# A nanobody against a MADF domain protein

Target, a MADF domain-containing protein from Acanthoscelides obtectus: MSTENLIELVEMHPSIWNKSCEQYKDRYEKEKAWIEIARRIFQDWDTLGKKERNKKLDALKKKWKNINDSLRKYLDTRSGDAAKKRNMYTLRP

Starting binder, a 115-residue nanobody (VHH): QVQLQESGGGLVQAGGSLRLSCAVSGIIFSSATMYWYRQAPGKQRELVAIILISGRTNYADSAKGRFTISRDNTKNTVYLQMDNLKPEDTAVYYCNAFRFLESYWGQGTQVTVSS

Here is the predicted structure of the unmutated complex.
């Protein structure tokens, strides 16, 4: 699963990241969003048991956190919008 | 300063059409994912449509088949074409930009659909 694919899926679910959105404060809306992302990423999702589903959800959330941390670190050491754009597309998990 | 300016709202009869525009300045527009939200009185602000920097789109169920989001990167503008409008579409419509973990909002434009 590519970093770019995960970023696009998260951008389609503002409840995960948009602090100005009421759904951001709603834990059920956030969890629903992560389940939809997982269903798109893992083709065998519907055949998994609860433990394995939770394990995959935790892995996705952790990967997203790592992407955020890496991007924030990069932005803290850079200036200019053009640099930020290029680096966002080339970030690695 | 980042600015998002919505326009194109107004009063329209049910079954009619409107096209909303949102002009964006102060960021590199082509690197921002653009969203339309709406908020009716007494309701939570809800997502209506998304257009990614790739041009891929997604819609809320209430908008599918009636609304079309598009963007023109040469004019730094995102659009929402709204067709077959219903009184339930009455709301303030907001554009929203997301770029590099930052979110920016417009002031909103009122859409009123009369029966």
């Amino acid at each position: 699963m590519s970093t770019e694919n995960l970023i696009e899926l998260v951008e389609m679910h503002p409840s995960i990241w948009n602090k100005s959105c009421e759904q951001y404060k709603d834990r059920y809306e956030k969890e629903k969003a992560w389940i939809e992302i997982a269903r798109r990423i893992f083709q065998d999702w519907d055949t998994l048991g609860k433990k394995e589903r939770n394990k995959k959800l935790d892995a996705l959330k952790k990967k997203w956190k790592n992407i955020n941390d890496s991007l924030r670190k990069y932005l803290d050491t850079r200036s200019g919008d053009a640099a930020k754009k290029r680096n966002m597309y080339t970030l690695r998990p | 300063q980042v600015q998002l300016q919505e326009s194109g709202g107004g009063l329209v009869q049910a079954g009619g059409s409107l096209r909303l525009s949102c002009a964006v300045s102060g960021i590199i527009f082509s690197s921002a994912t653009m969203y339309w939200y709406r908020q009716a009185p007494g309701k939570q602000r809800e997502l209506v449509a998304i257009i990614l920097i790739s041009g891929r789109t997604n819609y809320a169920d209430s908008a599918k088949g009636r609304f079309t989001i598009s963007r023109d990167n040469t004019k730094n503008t995102v659009y929402l074409q709204m067709d077959n409008l219903k009184p339930e579409d009455t709301a303030v419509y907001y554009c929203n930009a997301f770029r590099f973990l930052e979110s920016y909002w417009g002031q909103g434009t009122q859409v009123t659909v009369s029966s």

## The site

The nanobody sits against a mostly helical surface. Target E8, E11 and M12 lie along one helix, P14 and W17 follow, N18 and S20 sit in a loop, and L71 and L75 offer a hydrophobic patch on another helix. Numbering runs sequentially along each chain and follows no antibody scheme.

All structures and outcomes here are computed, and none has been measured at the bench. Each mutant is built on and compared with the baseline, the best design so far.

## The E11 and W17 patch and the CDR3 loop

Here's what T33Y/R56L/F98I does to this binder: it lowers predicted affinity. In the baseline, T33 in CDR1 hydrogen-bonds to target E11, R56 in CDR2 forms a salt bridge with target E8, and F98 in CDR3 rests against target E11 and W17. The mutant has no reliable pose. Losing the polar partners of those glutamates may matter, but the changes cannot be separated.

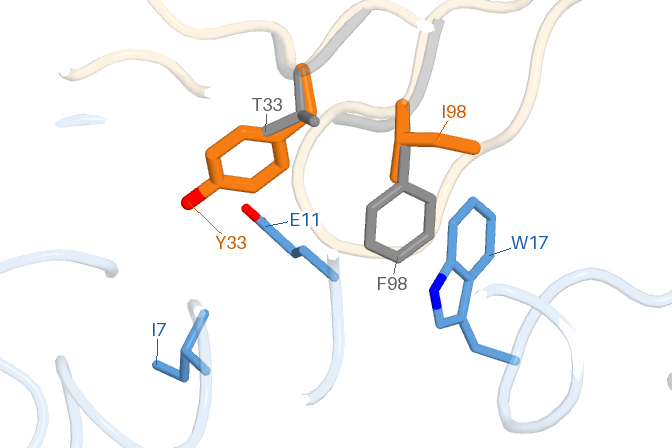
F98I and T33Y laid onto the baseline pose near target I7, E11 and W17, with old side chains gray, new ones orange and target residues blue. In every panel, a dashed line is a polar contact in that particular model; the text follows the consensus of the predictions, so the two can differ.

The Y35N/F98Y/F100Y mutant is predicted to lose affinity for the target. Binder Y35, in CDR1, hydrogen-bonds to the backbone of target E11 and lies against E11, P14 and W17, a span asparagine is probably too short to cover. The other changes add hydroxyls to CDR3 rings. With no dependable placement for the mutant, the cause stays uncertain.

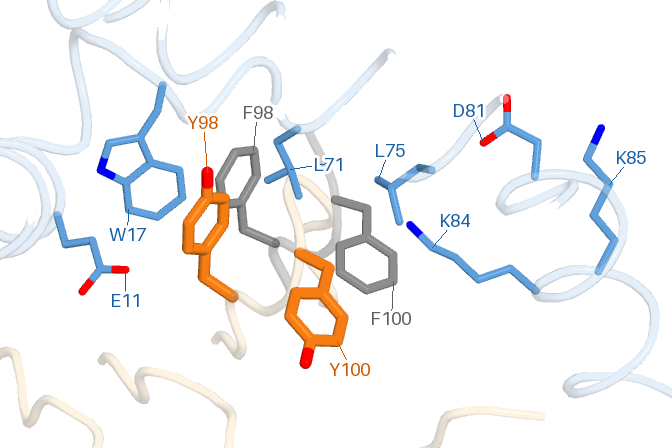
F100Y and F98Y with target E11, W17, L71 and L75.

In the modelled complex, I28D/F100L/S103G is roughly affinity-neutral, so the baseline stays. Binder I28 in CDR1 has no lasting contact, F100 only grazes target L71 and L75, and S103 in CDR3 just brushes target W17 and N18. There seems little to lose here, although the mutant's pose is too uncertain to show what the new residues do.

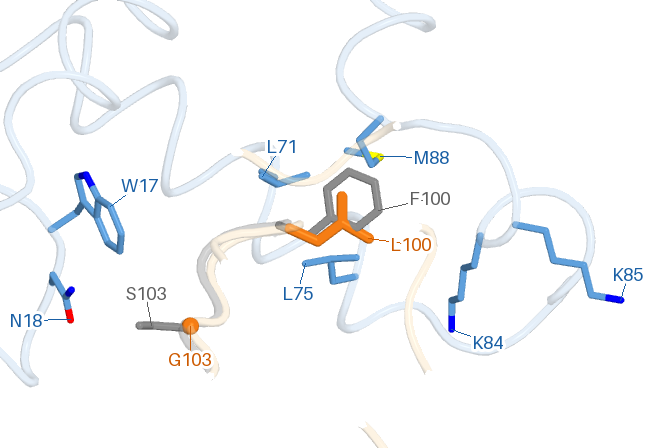
F100L and S103G with target W17, N18, L71 and L75.

## CDR2 and the E8–M12 helix

L52Q in the binder is expected to lower affinity. L52 in CDR2 lies against target E8 and M12, and with glutamine the complex is no longer placed with confidence. Since this change stands alone, it suggests that the methionine and the carbon stem of the glutamate prefer a hydrophobic neighbour to an amide.

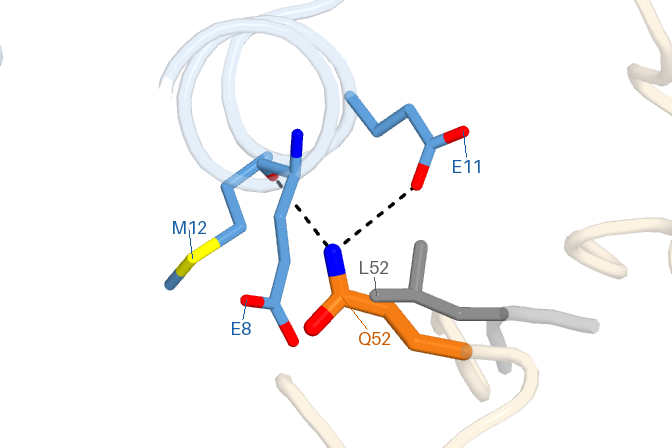
L52Q with target E8, E11 and M12.

With S54Y/F100I, predicted affinity falls. S54 in CDR2 has only glancing contact with target E8, much as F100 does with target L71 and L75. The mutant gives no trustworthy pose, and those faint contacts do not explain the loss.

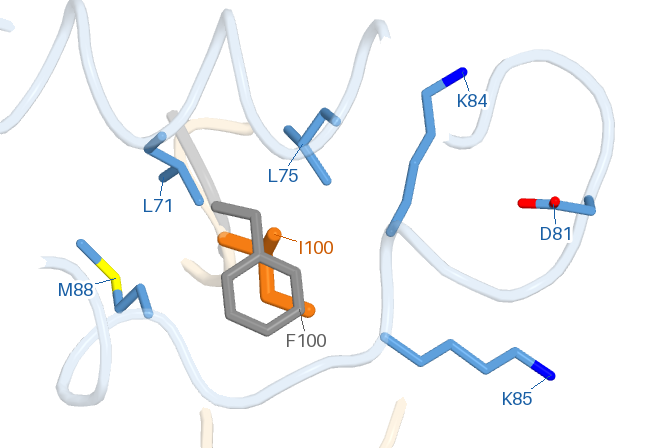
F100I with target L71, L75 and M88.

## Binder position 35, beside P14 and W17

The Y35V mutant is predicted to bind more weakly. Valine keeps some hydrophobic character but has neither the hydroxyl that can reach the backbone of target E11 nor a ring to lay against P14 and W17. No firm pose emerges. This single change points to the tyrosine as an anchor, without separating the value of its ring from that of its hydrogen bond.

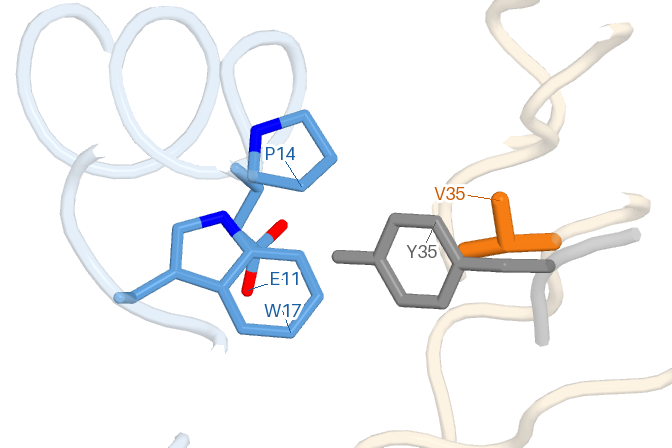
Y35V with target E11, P14 and W17.

Y35N/N58F is an affinity-reducing change in the computed complex. The tyrosine's contacts are again given up, while N58 in CDR2, at the fringe of target M12, becomes a large aromatic. The mutant's position is unresolved. Removing Y35 could account for the result, so little can be said about F58.

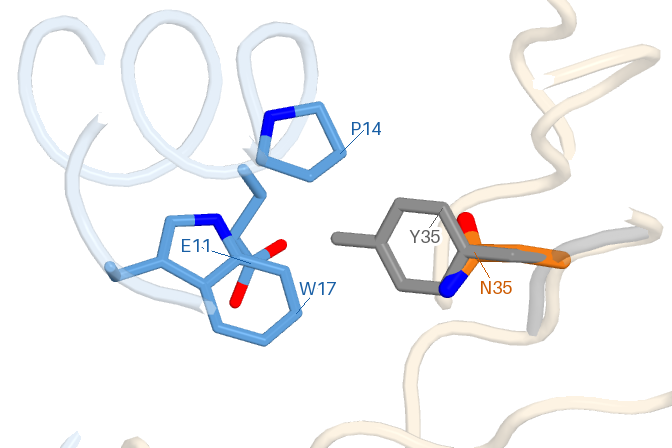
Y35N laid onto the baseline pose beside target E11, P14 and W17.

## CDR3 beside L75 and N18

S31D/S54T/F100S is expected to lower affinity. Binder S31 in CDR1 makes no steady contact, and S54 and F100 are marginal. Serine at 100 offers little to target L71 and L75, and aspartate adds negative charge to a binder facing a glutamate-rich helix. Either might contribute, but there is no reliable pose to check.

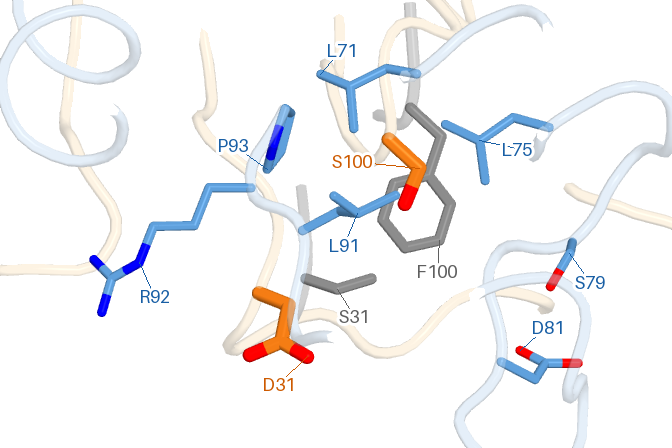
F100S and S31D with target L71, L75, D81 and R92.

Here's what N96Y/F100Y does: it leaves predicted affinity about the same. In CDR3, N96 only skims target W17 and N18, whereas Y96 settles against both. Residue 100 trades its light contact with target L71 and L75 for packing against N87 and M88. The added contact brings no clear gain, and neither change is kept.

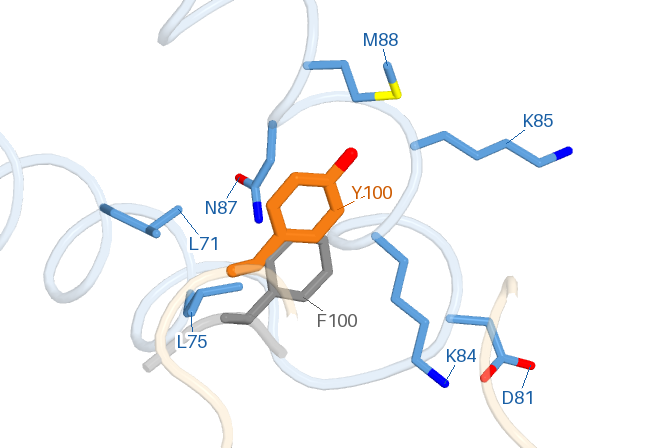
F100Y with target L71, L75, N87 and M88.

The N96K/S103N mutant is predicted to lose affinity. Both original CDR3 residues sit at the edge of target W17 and N18, and the mutant cannot be placed with confidence. A lysine near target K19 could be unfavourable, but the old contacts do not explain the result, and neither change is tested alone.

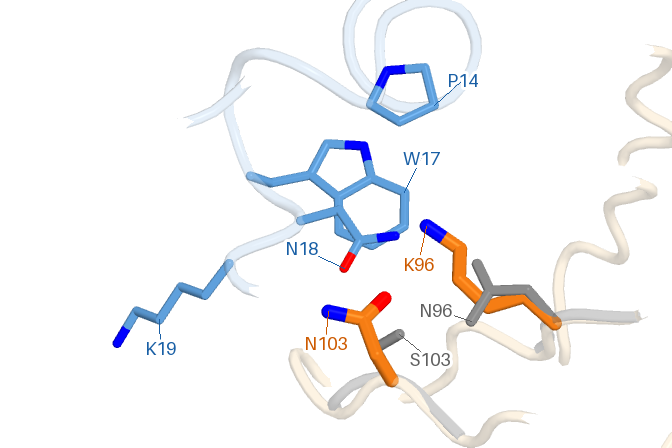
S103N and N96K laid onto the baseline pose near target P14, W17, N18 and K19.

## Around target E11

In the modelled complex, Y35K reduces affinity. A lysine might seem a natural partner for target E11, but Y35 hydrogen-bonds to that residue's backbone and also covers P14 and W17. The mutant has no settled pose. As with valine, the likely reading is that the replacement cannot supply both a flat surface and a well-placed donor.

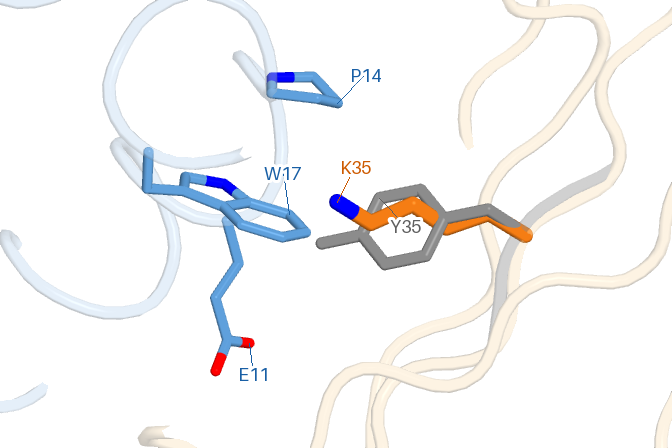
Y35K laid onto the baseline pose beside target E11, P14 and W17.

S31N/L52V/S54I is expected to weaken binding. Of these binder residues, only L52 makes substantial contact, with target E8 and M12. Valine is hydrophobic but shorter, so reach may matter as well as chemistry. That remains tentative, because the pose is uncertain and the serines change too.

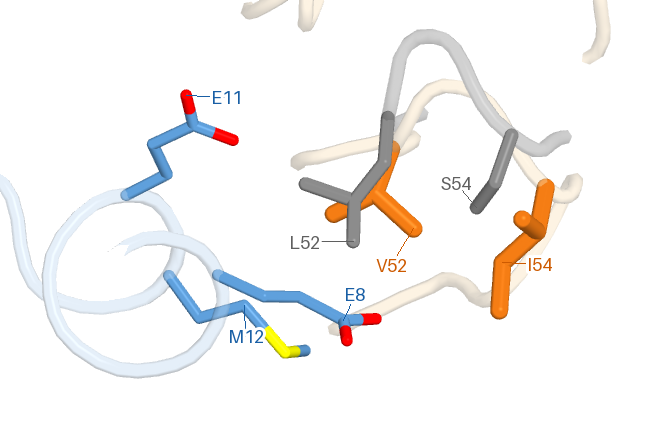
L52V and S54I with target E8, E11 and M12.

With I53V, predicted affinity stays about level, and the baseline is retained. Neither isoleucine nor valine at this CDR2 position keeps a steady contact with the target, so trimming a methyl group appears to matter little.

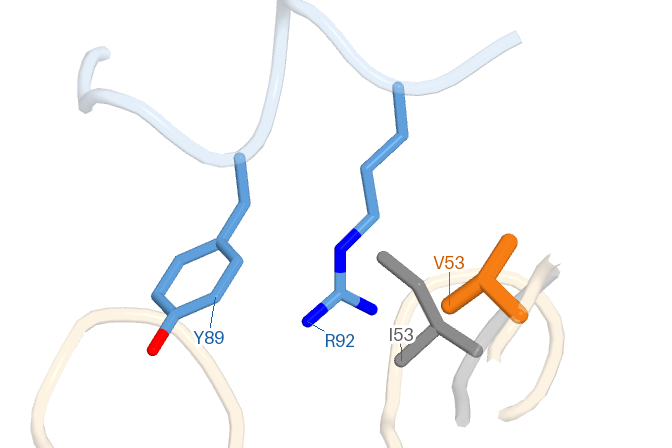
I53V with target Y89 and R92.

## CDR2 and CDR3 across the site

The F100W mutant is predicted to keep roughly the baseline's affinity. Where F100 grazes target L71 and L75, tryptophan rests against L75 and M88. As in the mutant pairing Y100 with Y96, a larger ring reaches toward M88 without an evident benefit, and it is not carried forward.

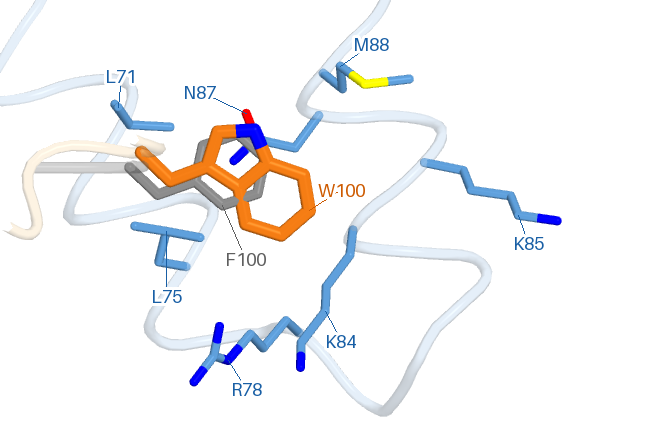
F100W with target L71, L75 and M88.

I53R/S103Q is an affinity-enhancing change in the computed complex, and it becomes the baseline. Binder I53 has no steady partner, but R53 forms salt bridges with target E4 and E11. Q103 turns the serine's faint contacts into packing against target W17 and a hydrogen bond to N18. Binder T33 also gains packing against E11. Both new side chains are long enough to reach polar partners, which plausibly explains the gain, though their shares are unknown.

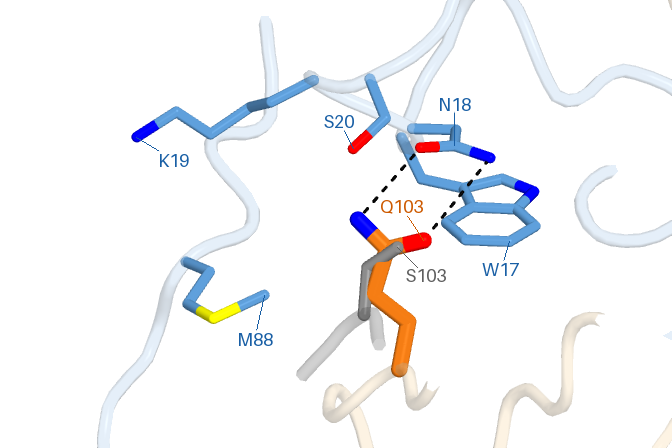
S103Q with target W17, N18, K19 and S20.

N58K/F98V/L101F is expected to raise affinity, and all three changes are carried forward. In the current baseline, N58 lies against target M12. K58 keeps that contact and adds hydrogen bonds to the M12 backbone and to target H13. In CDR3, L101 contacts target N68 and L71, whereas F101 nestles among I7, V10, E11, W17, W64 and L71, a largely hydrophobic pocket well suited to a ring.

Meanwhile, V98 keeps the contact with target W17 but gives up the one with E11, and binder Q103 loses its packing against W17. The smaller residue at 98 may make room for F101, but no mutant isolates any of these changes.

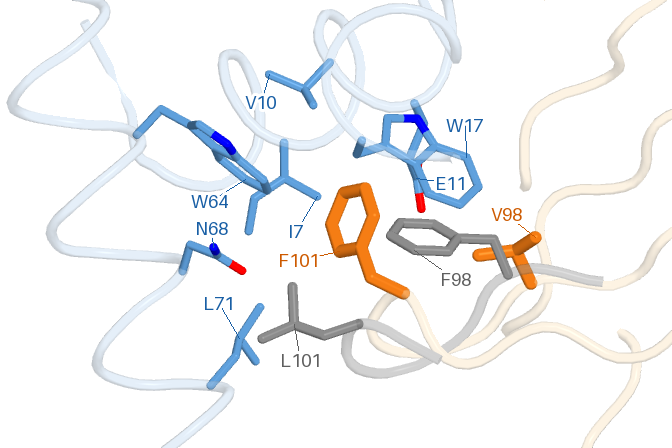
L101F and F98V with target I7, V10, E11, W17, W64 and L71.

Here's what F100L does to this baseline: it raises predicted affinity, and it is kept. F100 now only brushes target L75, while leucine sits against L71, a plausible fit between aliphatic side chains. The same change was part of a neutral mutant earlier, alongside I28D/S103G, so its benefit may depend on the remodelled CDR3 or may have been masked there.

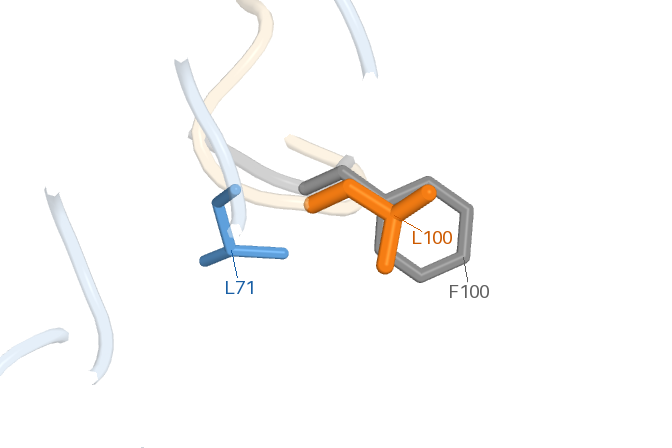
F100L beside target L71.

## The resulting design

The best design carries I53R/N58K/F98V/F100L/L101F/S103Q. It is predicted to bind far better than the start, with moderate confidence in the modelled interface.

Its sequence: QVQLQESGGGLVQAGGSLRLSCAVSGIIFSSATMYWYRQAPGKQRELVAIILRSGRTKYADSAKGRFTISRDNTKNTVYLQMDNLKPEDTAVYYCNAVRLFEQYWGQGTQVTVSS

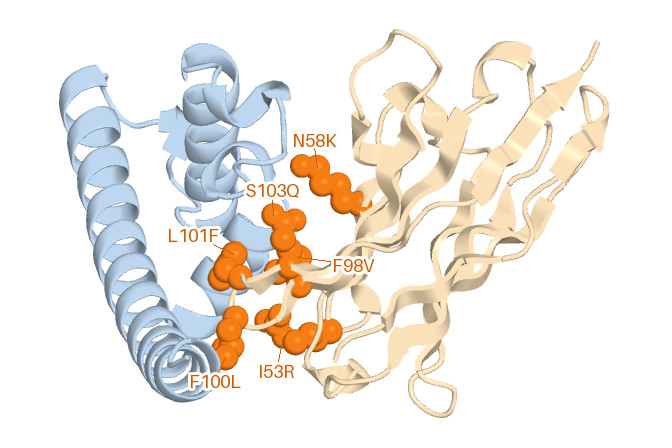
The whole final complex, with the target pale blue, the binder pale orange and the side chains that differ from the start as orange spheres.

## What this target wants

The predictions favor tyrosine at binder position 35, bonded to the backbone of target E11 and covering P14 and W17, and leucine at 52, against target E8 and M12. Every mutant replacing either is predicted to bind less well. Avoid small or charged residues at 35 and a polar one at 52.

In CDR3, they favor phenylalanine at 101 in the pocket lined by target W17, W64 and L71, together with valine at 98. In that setting, leucine at 100 is preferred to phenylalanine. Larger rings at 100 bring no predicted gain in the starting design.

Around this hydrophobic core, the predictions favor long polar side chains with specific partners: binder R53 with target E11, K58 with the M12 backbone and H13, and Q103 with N18. The E11 salt bridge persists in the final model, while the one to E4 does not. These residues, like V98 and F101, arrive in combinations, so they are best kept with their companions. Binder T33 retains its hydrogen bond to target E11, and S54 is best left alone, since every mutant altering it fares worse, though always alongside other changes.